User: My target is Ribonuclease P protein component 1, whose sequence mixes many lysines and arginines with greasy residues. How does a nanobody cover such a surface without stranding charges away from water?

Target: MKRLLRGELIGLEVRVSDSTHPGWIGIQGRVVDETRNMLFIEAEGKVKKIPKDTCQFEFRINSRWLKVDGKLLVGRPEDRIKKKIRSR

Starting nanobody: QVKLEESGGGLVQAGGSLRLSCAASERLDDDYPEAWFRQAPGAEREFVAVILAVLGLTYYADSVKGRFTISRDNAKVTVYLQMNNLKREDTAVYFCAVSNSGSLSVKRENFDYWGQGTQVTVSS

The predicted pose of the binder on its target:
Amino acid sequence: MKRLLRGELIGLEVRVSDSTHPGWIGIQGRVVDETRNMLFIEAEGKVKKIPKDTCQFEFRINSRWLKVDGKLLVGRPEDRIKKKIRSR
Amino acid sequence: QVKLEESGGGLVQAGGSLRLSCAASERLDDDYPEAWFRQAPGAEREFVAVILAVLGLTYYADSVKGRFTISRDNAKVTVYLQMNNLKREDTAVYFCAVSNSGSLSVKRENFDYWGQGTQVTVSS
């Protein structure tokens, strides 16, 4: 997918598998945006702002769930993939 | 099952650069993280860098961020660590590691396959 080639998380199916805030556990949907510290997940027609650094996420890739500690996602996409993709 | 062999270590002056290579005995899957750890004398093995290629994610220890870069070759049989602006504190044995669980982590216990290490010594 084009987003995967650029290291973007937008469009990936995601679920919150653990969190310091119990109310976020079990949220499942699609990533619609992200900032340095937040992941925006659309679930059931609503967009939820989920802090990256307090959650464990699982991303649906190739028919399986890849577990990612949210602390490892802190930062903008361009900073994470080493190669910056300049906006047009 | 995968066997890992590090190379490229050596003696280098502070401020210099070094590139470590980790050769895998078979092609590395994109959905499993690969990492570098290091161990200084008398210290515990500590996290340096990790890559999860399928998501285009890299992550670095604060002590090396901006100076070190983890990458893979196109054939997916080699993991690299480019080390720039080396400091005496970077002196350690460097280990390559691969997970078979698919969990992106900085913790050594989440990595299943390890190389034997390559020594990096940074002199003044």
């Amino acid at each position: 997918m084009k987003r995967l080639l650029r290291g973007e998380l937008i469009g990936l199916e995601v679920r919150v598998s653990d969190s310091t805030h119990p109310g976020w556990i079990g949220i499942q949907g699609r990533v619609v945006d992200e900032t340095r510290n937040m992941l925006f997940i659309e679930a059931e027609g609503k967009v939820k702002k989920i802090p990256k650094d307090t959650c464990q996420f699982e991303f649906r890739i190739n028919s399986r769930w890849l577990k990612v500690d949210g602390k490892l996602l802190v930062g903008r996409p361009e900073d994470r993939i080493k190669k910056k993709i300049r906006s047009r | 099952q995968v066997k890992l062999e590090e190379s490229g270590g050596g003696l280098v002056q502070a401020g210099g650069s070094l590139r470590l290579s980790c050769a895998a005995s078979e092609r590395l899957d994109d959905d499993y993280p690969e990492a570098w750890f290091r161990q200084a004398p008398g210290a515990e093995r500590e996290f340096v860098a990790v890559i999860l290629a399928v998501l285009g994610l890299t992550y670095y220890a604060d002590s090396v961020k901006g100076r070190f870069t983890i990458s893979r070759d196109n054939a997916k049989v080699t993991v690299y660590l480019q080390m720039n602006n080396l400091k005496r504190e970077d002196t350690a044995v460097y280990f390559c590691a691969v997970s078979n669980s698919g969990s992106l982590s900085v913790k050594r216990e989440n990595f299943d396959y390890w190389g034997q290490g390559t020594q990096v010594t940074v002199s003044s």

Reply: It has to bury hydrophobic surface while leaving charged groups either solvated or paired. All structures and binding effects here are computed, not measured. Numbering runs sequentially along each chain, rather than by an antibody scheme. Every swap is in the nanobody, and each candidate is compared with the incumbent, the best design so far. The starting design has no reliable pose, so its contacts are unknown.

User: Can I order Gly56→Tyr + Leu57→Pro, both in CDR2, without worrying about losing binding?

Reply: No, predicted binding drops, and the pose remains uncertain. Losing glycine's flexibility beside a rigid proline may constrain the loop, though no contacts confirm that.

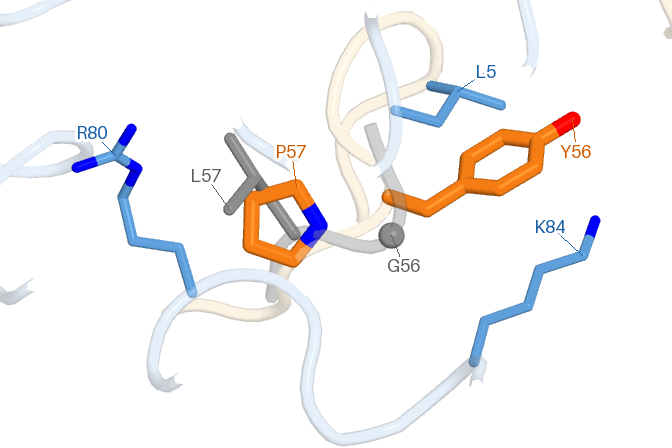
Gly56→Tyr + Leu57→Pro near target Leu5, Arg80 and Lys84, with the old binder laid onto the new pose, old side chains gray, new ones orange and target residues blue. These views use one predicted model apiece and draw its polar contacts as dashes; the discussion ignores those that don't recur across predictions.

User: Is binding impaired by Val54→Lys + Tyr59→Leu, also in CDR2?

Reply: Yes, the model has it impaired, with no settled pose. An added positive charge may be unwelcome on so basic a target.

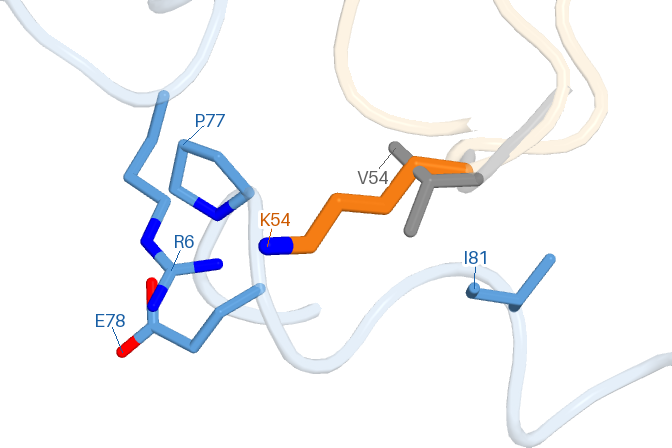
Val54→Lys near target Arg6, Glu78 and Ile81, with the old binder laid onto the new pose.

User: Is Val54→His + Ser101→Asp, spanning CDR2 and CDR3, likely to hurt the interaction?

Reply: Yes, it is expected to hurt. No dependable pose emerges to explain why.

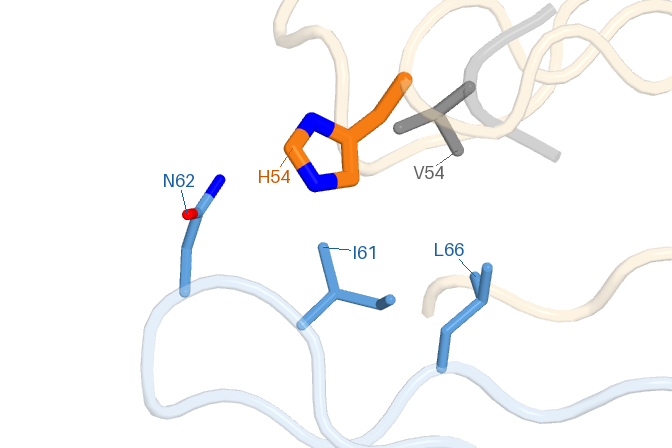
Val54→His near target Ile61, Asn62 and Leu66.

User: True or false: Leu57→Asp in CDR2 + Ser103→Arg in CDR3 strengthens binding.

Reply: False; computed binding gets weaker. Both swaps introduce charge, but with the placement unresolved, neither can be singled out.

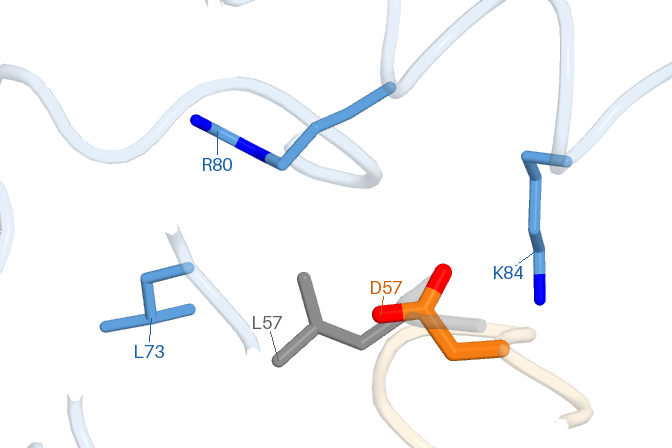
Leu57→Asp near target Leu73, Arg80 and Lys84.

User: Can I order Val54→Gly + Tyr59→Lys without risking binding?

Reply: No, binding is predicted to fall. CDR2 gives up hydrophobic surface, which may matter, but there is still no trustworthy pose.

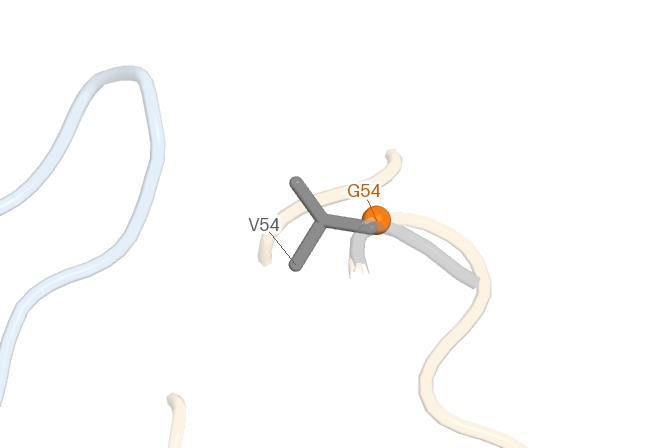
Val54→Gly, with the old binder laid onto the new pose and no target residue close enough to draw.

User: Is binding impaired by Ser103→Ala + Leu104→Asp in CDR3?

Reply: Yes, modelled binding suffers, and an undefined interface leaves the cause open. The starting design remains the incumbent.

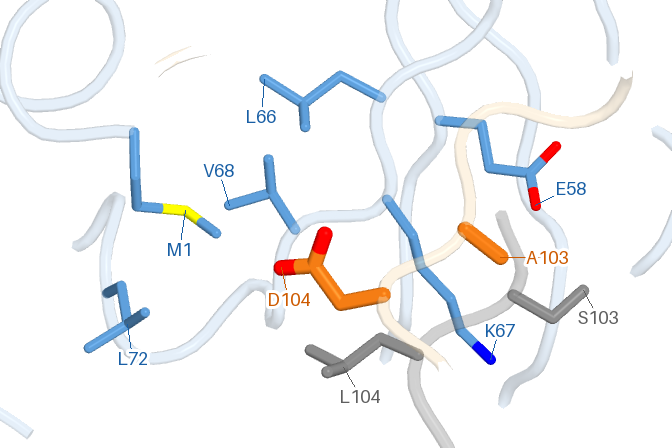
Ser103→Ala + Leu104→Asp near target Leu66, Lys67, Val68 and Leu72.

User: Would Asp29→Ser in CDR1 + Ser103→Tyr in CDR3 hurt the interaction?

Reply: No, it is predicted to help, and a credible pose appears. The nanobody's Tyr103 hydrogen-bonds to target Gln56 and rests against target Lys67, while its Ser29 makes no lasting contact. Tyrosine plausibly suits this spot because its ring can lie along a lysine's carbon chain while offering a polar tip. Removing the aspartate could also help indirectly, and both swaps carry forward in the new incumbent.

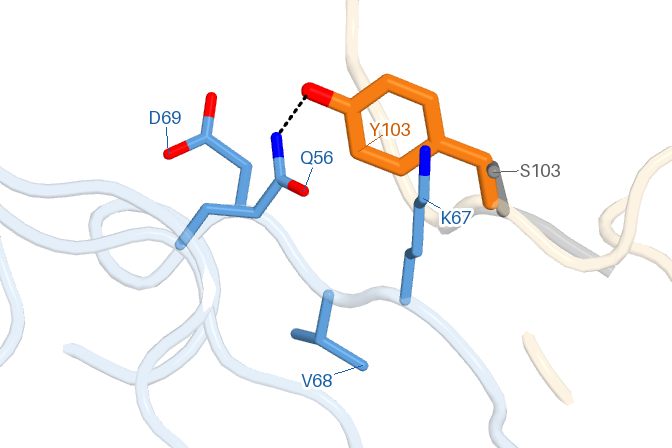
Ser103→Tyr beside target Gln56, Lys67, Val68 and Asp69.

User: The nanobody's Tyr59 now leans on target Leu72, and its Gly102 forms a backbone-to-backbone hydrogen bond with target Lys67. True or false: Tyr59→His + Gly102→Asn strengthens binding.

Reply: False; predicted binding weakens. Both contacts survive, and nanobody Asn102, Leu52 and Leu55 gain packing on target Leu66, but nanobody Leu57 leaves target Arg80. Histidine may cover a leucine less well, or asparagine may fit the backbone pairing less comfortably. The contacts do not settle it.

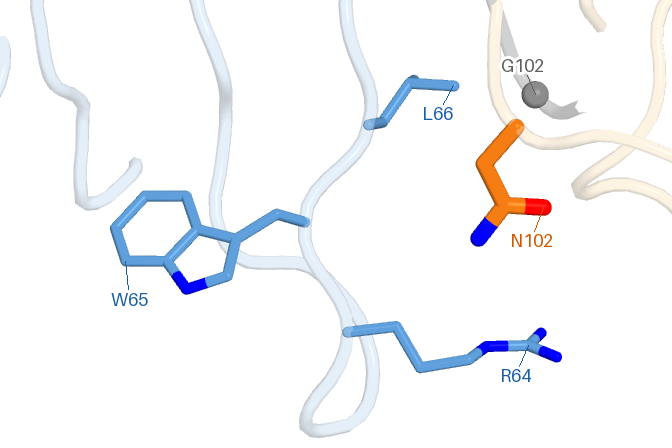
Gly102→Asn beside target Arg64, Trp65 and Leu66.

User: The nanobody's Gly56 only grazes target Leu4, Gly7, Arg80 and Ile81, while its Tyr59 sits on target Leu72. Can I order Gly56→Pro + Tyr59→Glu without losing binding?

Reply: No, predicted binding drops sharply, and the pose becomes unreliable. Proline may force an awkward loop shape, and glutamate puts a charge where a ring covered a leucine. Either could be responsible.

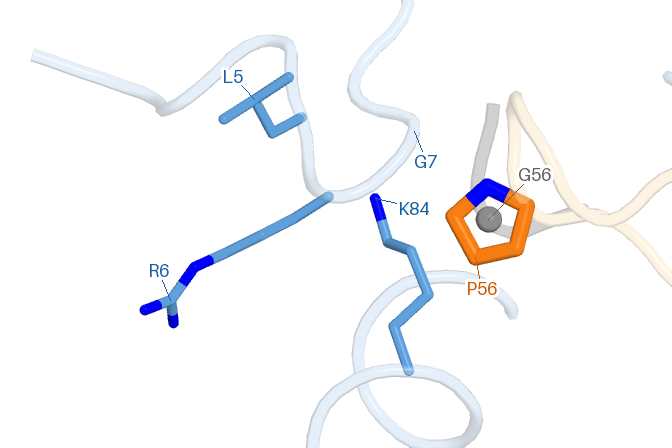
Gly56→Pro near target Leu5, Arg6, Gly7 and Lys84.

User: In CDR1, Tyr32 just brushes target Arg64, and in CDR3, Val106 packs against target Leu72. Is binding impaired by Tyr32→Asp + Val106→Thr?

Reply: Not at all; the model has it enhanced. Nanobody Asp32 forms a salt bridge with target Arg64, and Thr106, shaped much like valine, keeps the contact with target Leu72. Nanobody Asp31 also settles against target Leu66, and nanobody Asn100 gains a backbone hydrogen bond to target Arg64, though nanobody Leu57 slips off target Arg80. Turning a glancing contact into a charge pair is the likeliest explanation, but it is not tested alone. This candidate becomes the incumbent.

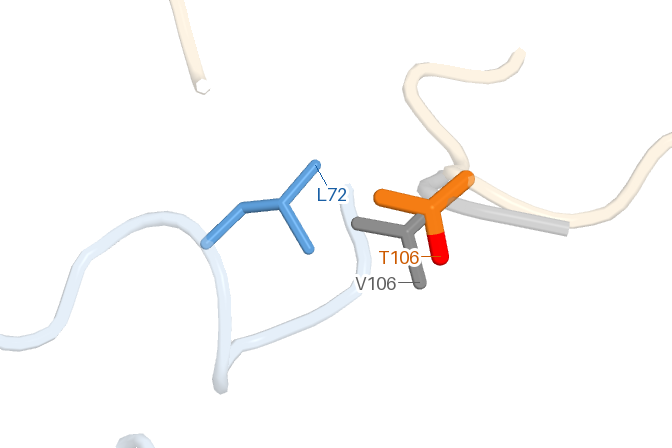
Val106→Thr beside target Leu72.

User: The nanobody's Leu57 rests on target Leu73, and its Ser105 skims target Asp69 and Leu72. Is Leu57→Asp + Ser105→Asp likely to hurt?

Reply: Yes, it is expected to hurt badly, and no convincing pose remains. One carboxylate replaces a leucine-to-leucine contact, and the other would sit near target Asp69, inviting repulsion. Even on a basic target, an acid probably needs a suitable local partner.

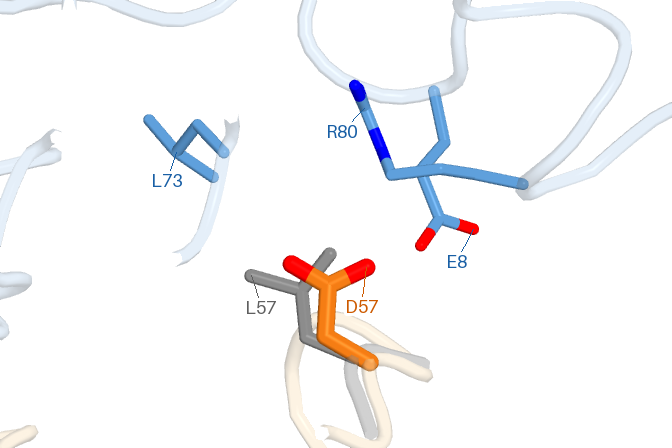
Leu57→Asp near target Glu8, Leu73 and Arg80, with the variant laid onto the earlier design's pose.

User: The nanobody's Leu104 pairs its backbone with target Lys67 and Asp69 and packs against target Val68 and Leu72. Next to it is the lightly engaged Ser105. True or false: Leu104→Arg + Ser105→Ile strengthens binding.

Reply: False; computed binding is far weaker, and the pose shifts. Nanobody Arg104 forms a salt bridge with target Asp18, lies against target Gln56 and makes backbone hydrogen bonds to target Gln56 and Asp69. Nanobody Ile105 contacts target Asp69 and Leu72. However, nanobody Asp32 loses its bridge to target Arg64, and nanobody Val54 and Leu55 leave target Ile61. The new contacts apparently cannot repay what the shift costs the other loops.

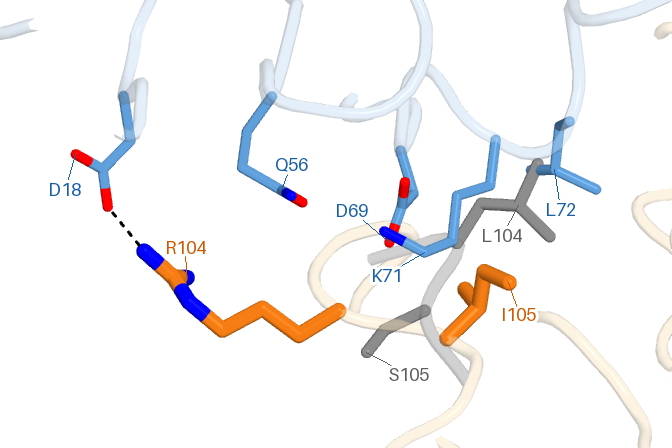
Leu104→Arg + Ser105→Ile near target Asp18, Gln56, Asp69 and Leu72, with the old binder laid onto the new pose.

User: The nanobody's Tyr59 still touches target Leu72, and its Asn100 makes a backbone hydrogen bond to target Arg64. Can I order Tyr59→Trp + Asn100→Trp without risking binding?

Reply: No, binding is predicted to decline. Both tryptophans keep those contacts and find no new partners. Their bulk may be awkward, but the contacts do not explain the loss.

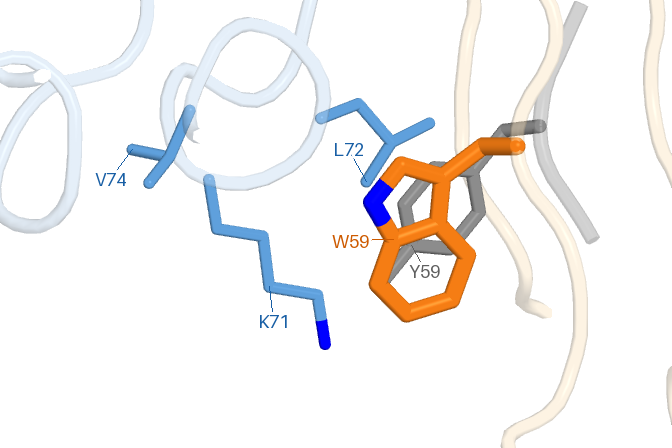
Tyr59→Trp beside target Lys71, Leu72 and Val74.

User: In CDR2, Ala53 has no persistent contact, and Val54 packs against target Ile61. Is binding impaired by Ala53→Glu + Val54→Ala?

Reply: No, predicted binding improves. Nanobody Glu53 makes a salt bridge and a backbone hydrogen bond with target Arg6, while Ala54 only grazes target Ile61 and Leu66. Nanobody Leu52 and Leu55 now pack against target Leu66, and nanobody Leu57 regains target Arg80. The glutamate may anchor the loop while the smaller alanine lets its neighbors settle, though their shares cannot be separated. Both swaps join the incumbent.

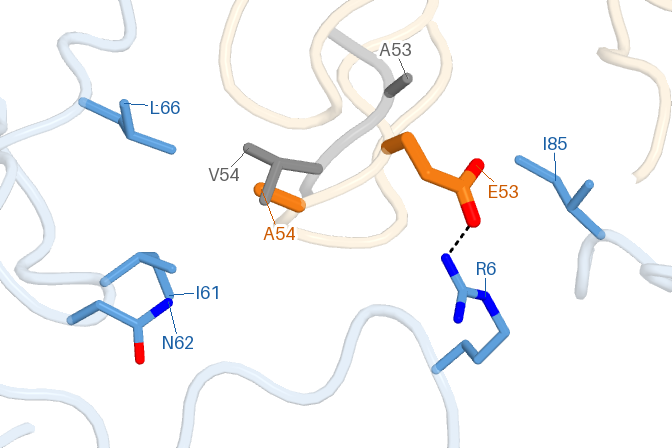
Ala53→Glu + Val54→Ala near target Arg6, Ile61 and Leu66.

User: The nanobody's Leu104 pairs with the backbone of target Lys67 and touches target Val68 and Leu72, while its Ser105 skims target Asp69 and Leu72. Would Leu104→Ala + Ser105→Thr hurt the interaction?

Reply: No, the modelled interaction stays about the same, so the incumbent stands. Nanobody Ala104 pairs with the backbones of target Lys67 and Asp69 and still touches target Val68, and nanobody Thr105 hydrogen-bonds to target Asp69. Nanobody Leu57 picks up target Leu72 as positions 104 and 106 release it. Nanobody Asp31 loses its bridge to target Arg64, and nanobody Leu55 leaves target Leu66. Gains and losses seem to cancel, suggesting that position 104 depends more on its backbone than on leucine's bulk.

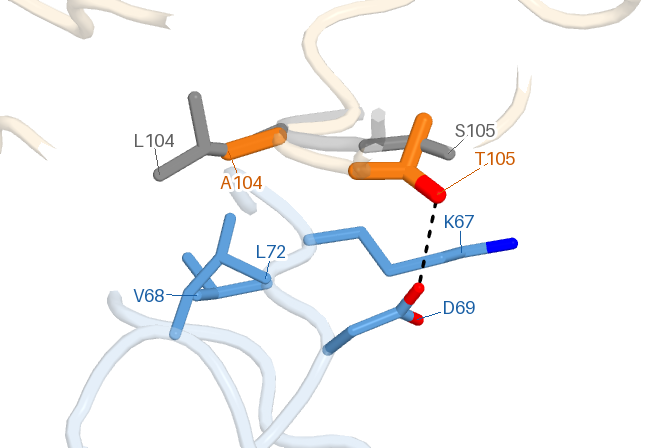
Leu104→Ala + Ser105→Thr beside target Lys67, Val68, Asp69 and Leu72.

User: The nanobody's Asp31 lies against target Arg64 and Leu66, forming a salt bridge with the arginine. Its Leu55 nestles against target Phe59, Ile61 and Leu66. True or false: Asp31→Leu + Leu55→Arg strengthens binding.

Reply: False; predicted binding is much weaker, and the model can no longer place the nanobody with confidence. One swap removes a charge pair and the other puts a charge at a hydrophobic patch, so both plausibly contribute.

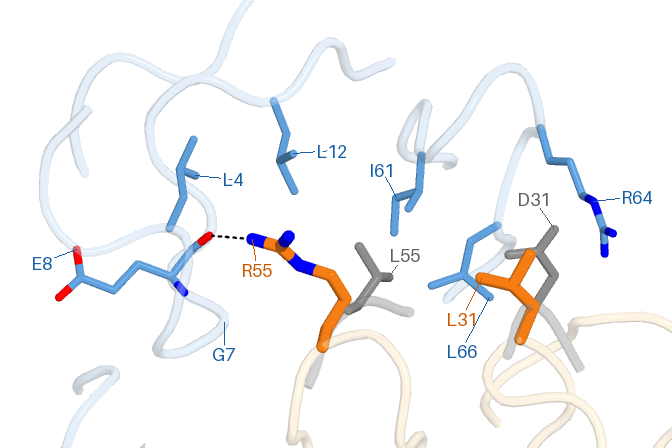
Asp31→Leu + Leu55→Arg near target Leu12, Ile61, Arg64 and Leu66.

User: Which design comes out best, and what does this target want?

Reply: The best carries Asp29→Ser + Tyr32→Asp + Ala53→Glu + Val54→Ala + Ser103→Tyr + Val106→Thr. Its predicted binding is far better than the start's, with moderate confidence in the interface.

Best design: QVKLEESGGGLVQAGGSLRLSCAASERLSDDDPEAWFRQAPGAEREFVAVILEALGLTYYADSVKGRFTISRDNAKVTVYLQMNNLKREDTAVYFCAVSNSGYLSTKRENFDYWGQGTQVTVSS

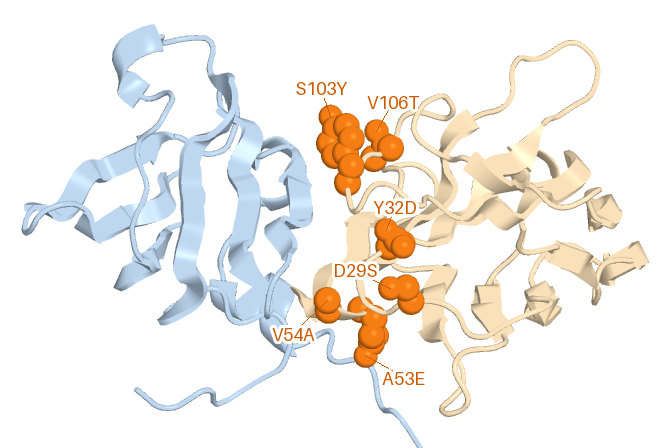
The whole final complex, with the target pale blue, the binder pale orange and side chains that differ from the start as orange spheres.

The predictions favor acids that meet specific arginines: nanobody Asp31 and Asp32 at target Arg64, and nanobody Glu53 at target Arg6. They favor hydrophobic cover in CDR2, with Leu52 and Leu55 on the target's strand patch around Leu66, and a small residue at 54 alongside Glu53. Nanobody Leu57 covers helical target Leu73 and Arg80, while nanobody Tyr59 and Thr106 meet target Leu72.

In CDR3, they favor backbone pairing from Gly102 and Leu104 to target Lys67, with Tyr103 lying along that lysine and hydrogen-bonding to target Gln56 and Asp69. Position 104 tolerates alanine, at least beside Thr105.

They disfavor charges at nanobody positions 55, 57, 59 and 104, an acid at 105, proline at 56 or 57, and replacing Tyr59. Because every swap comes paired with another, these preferences for individual positions remain inferences.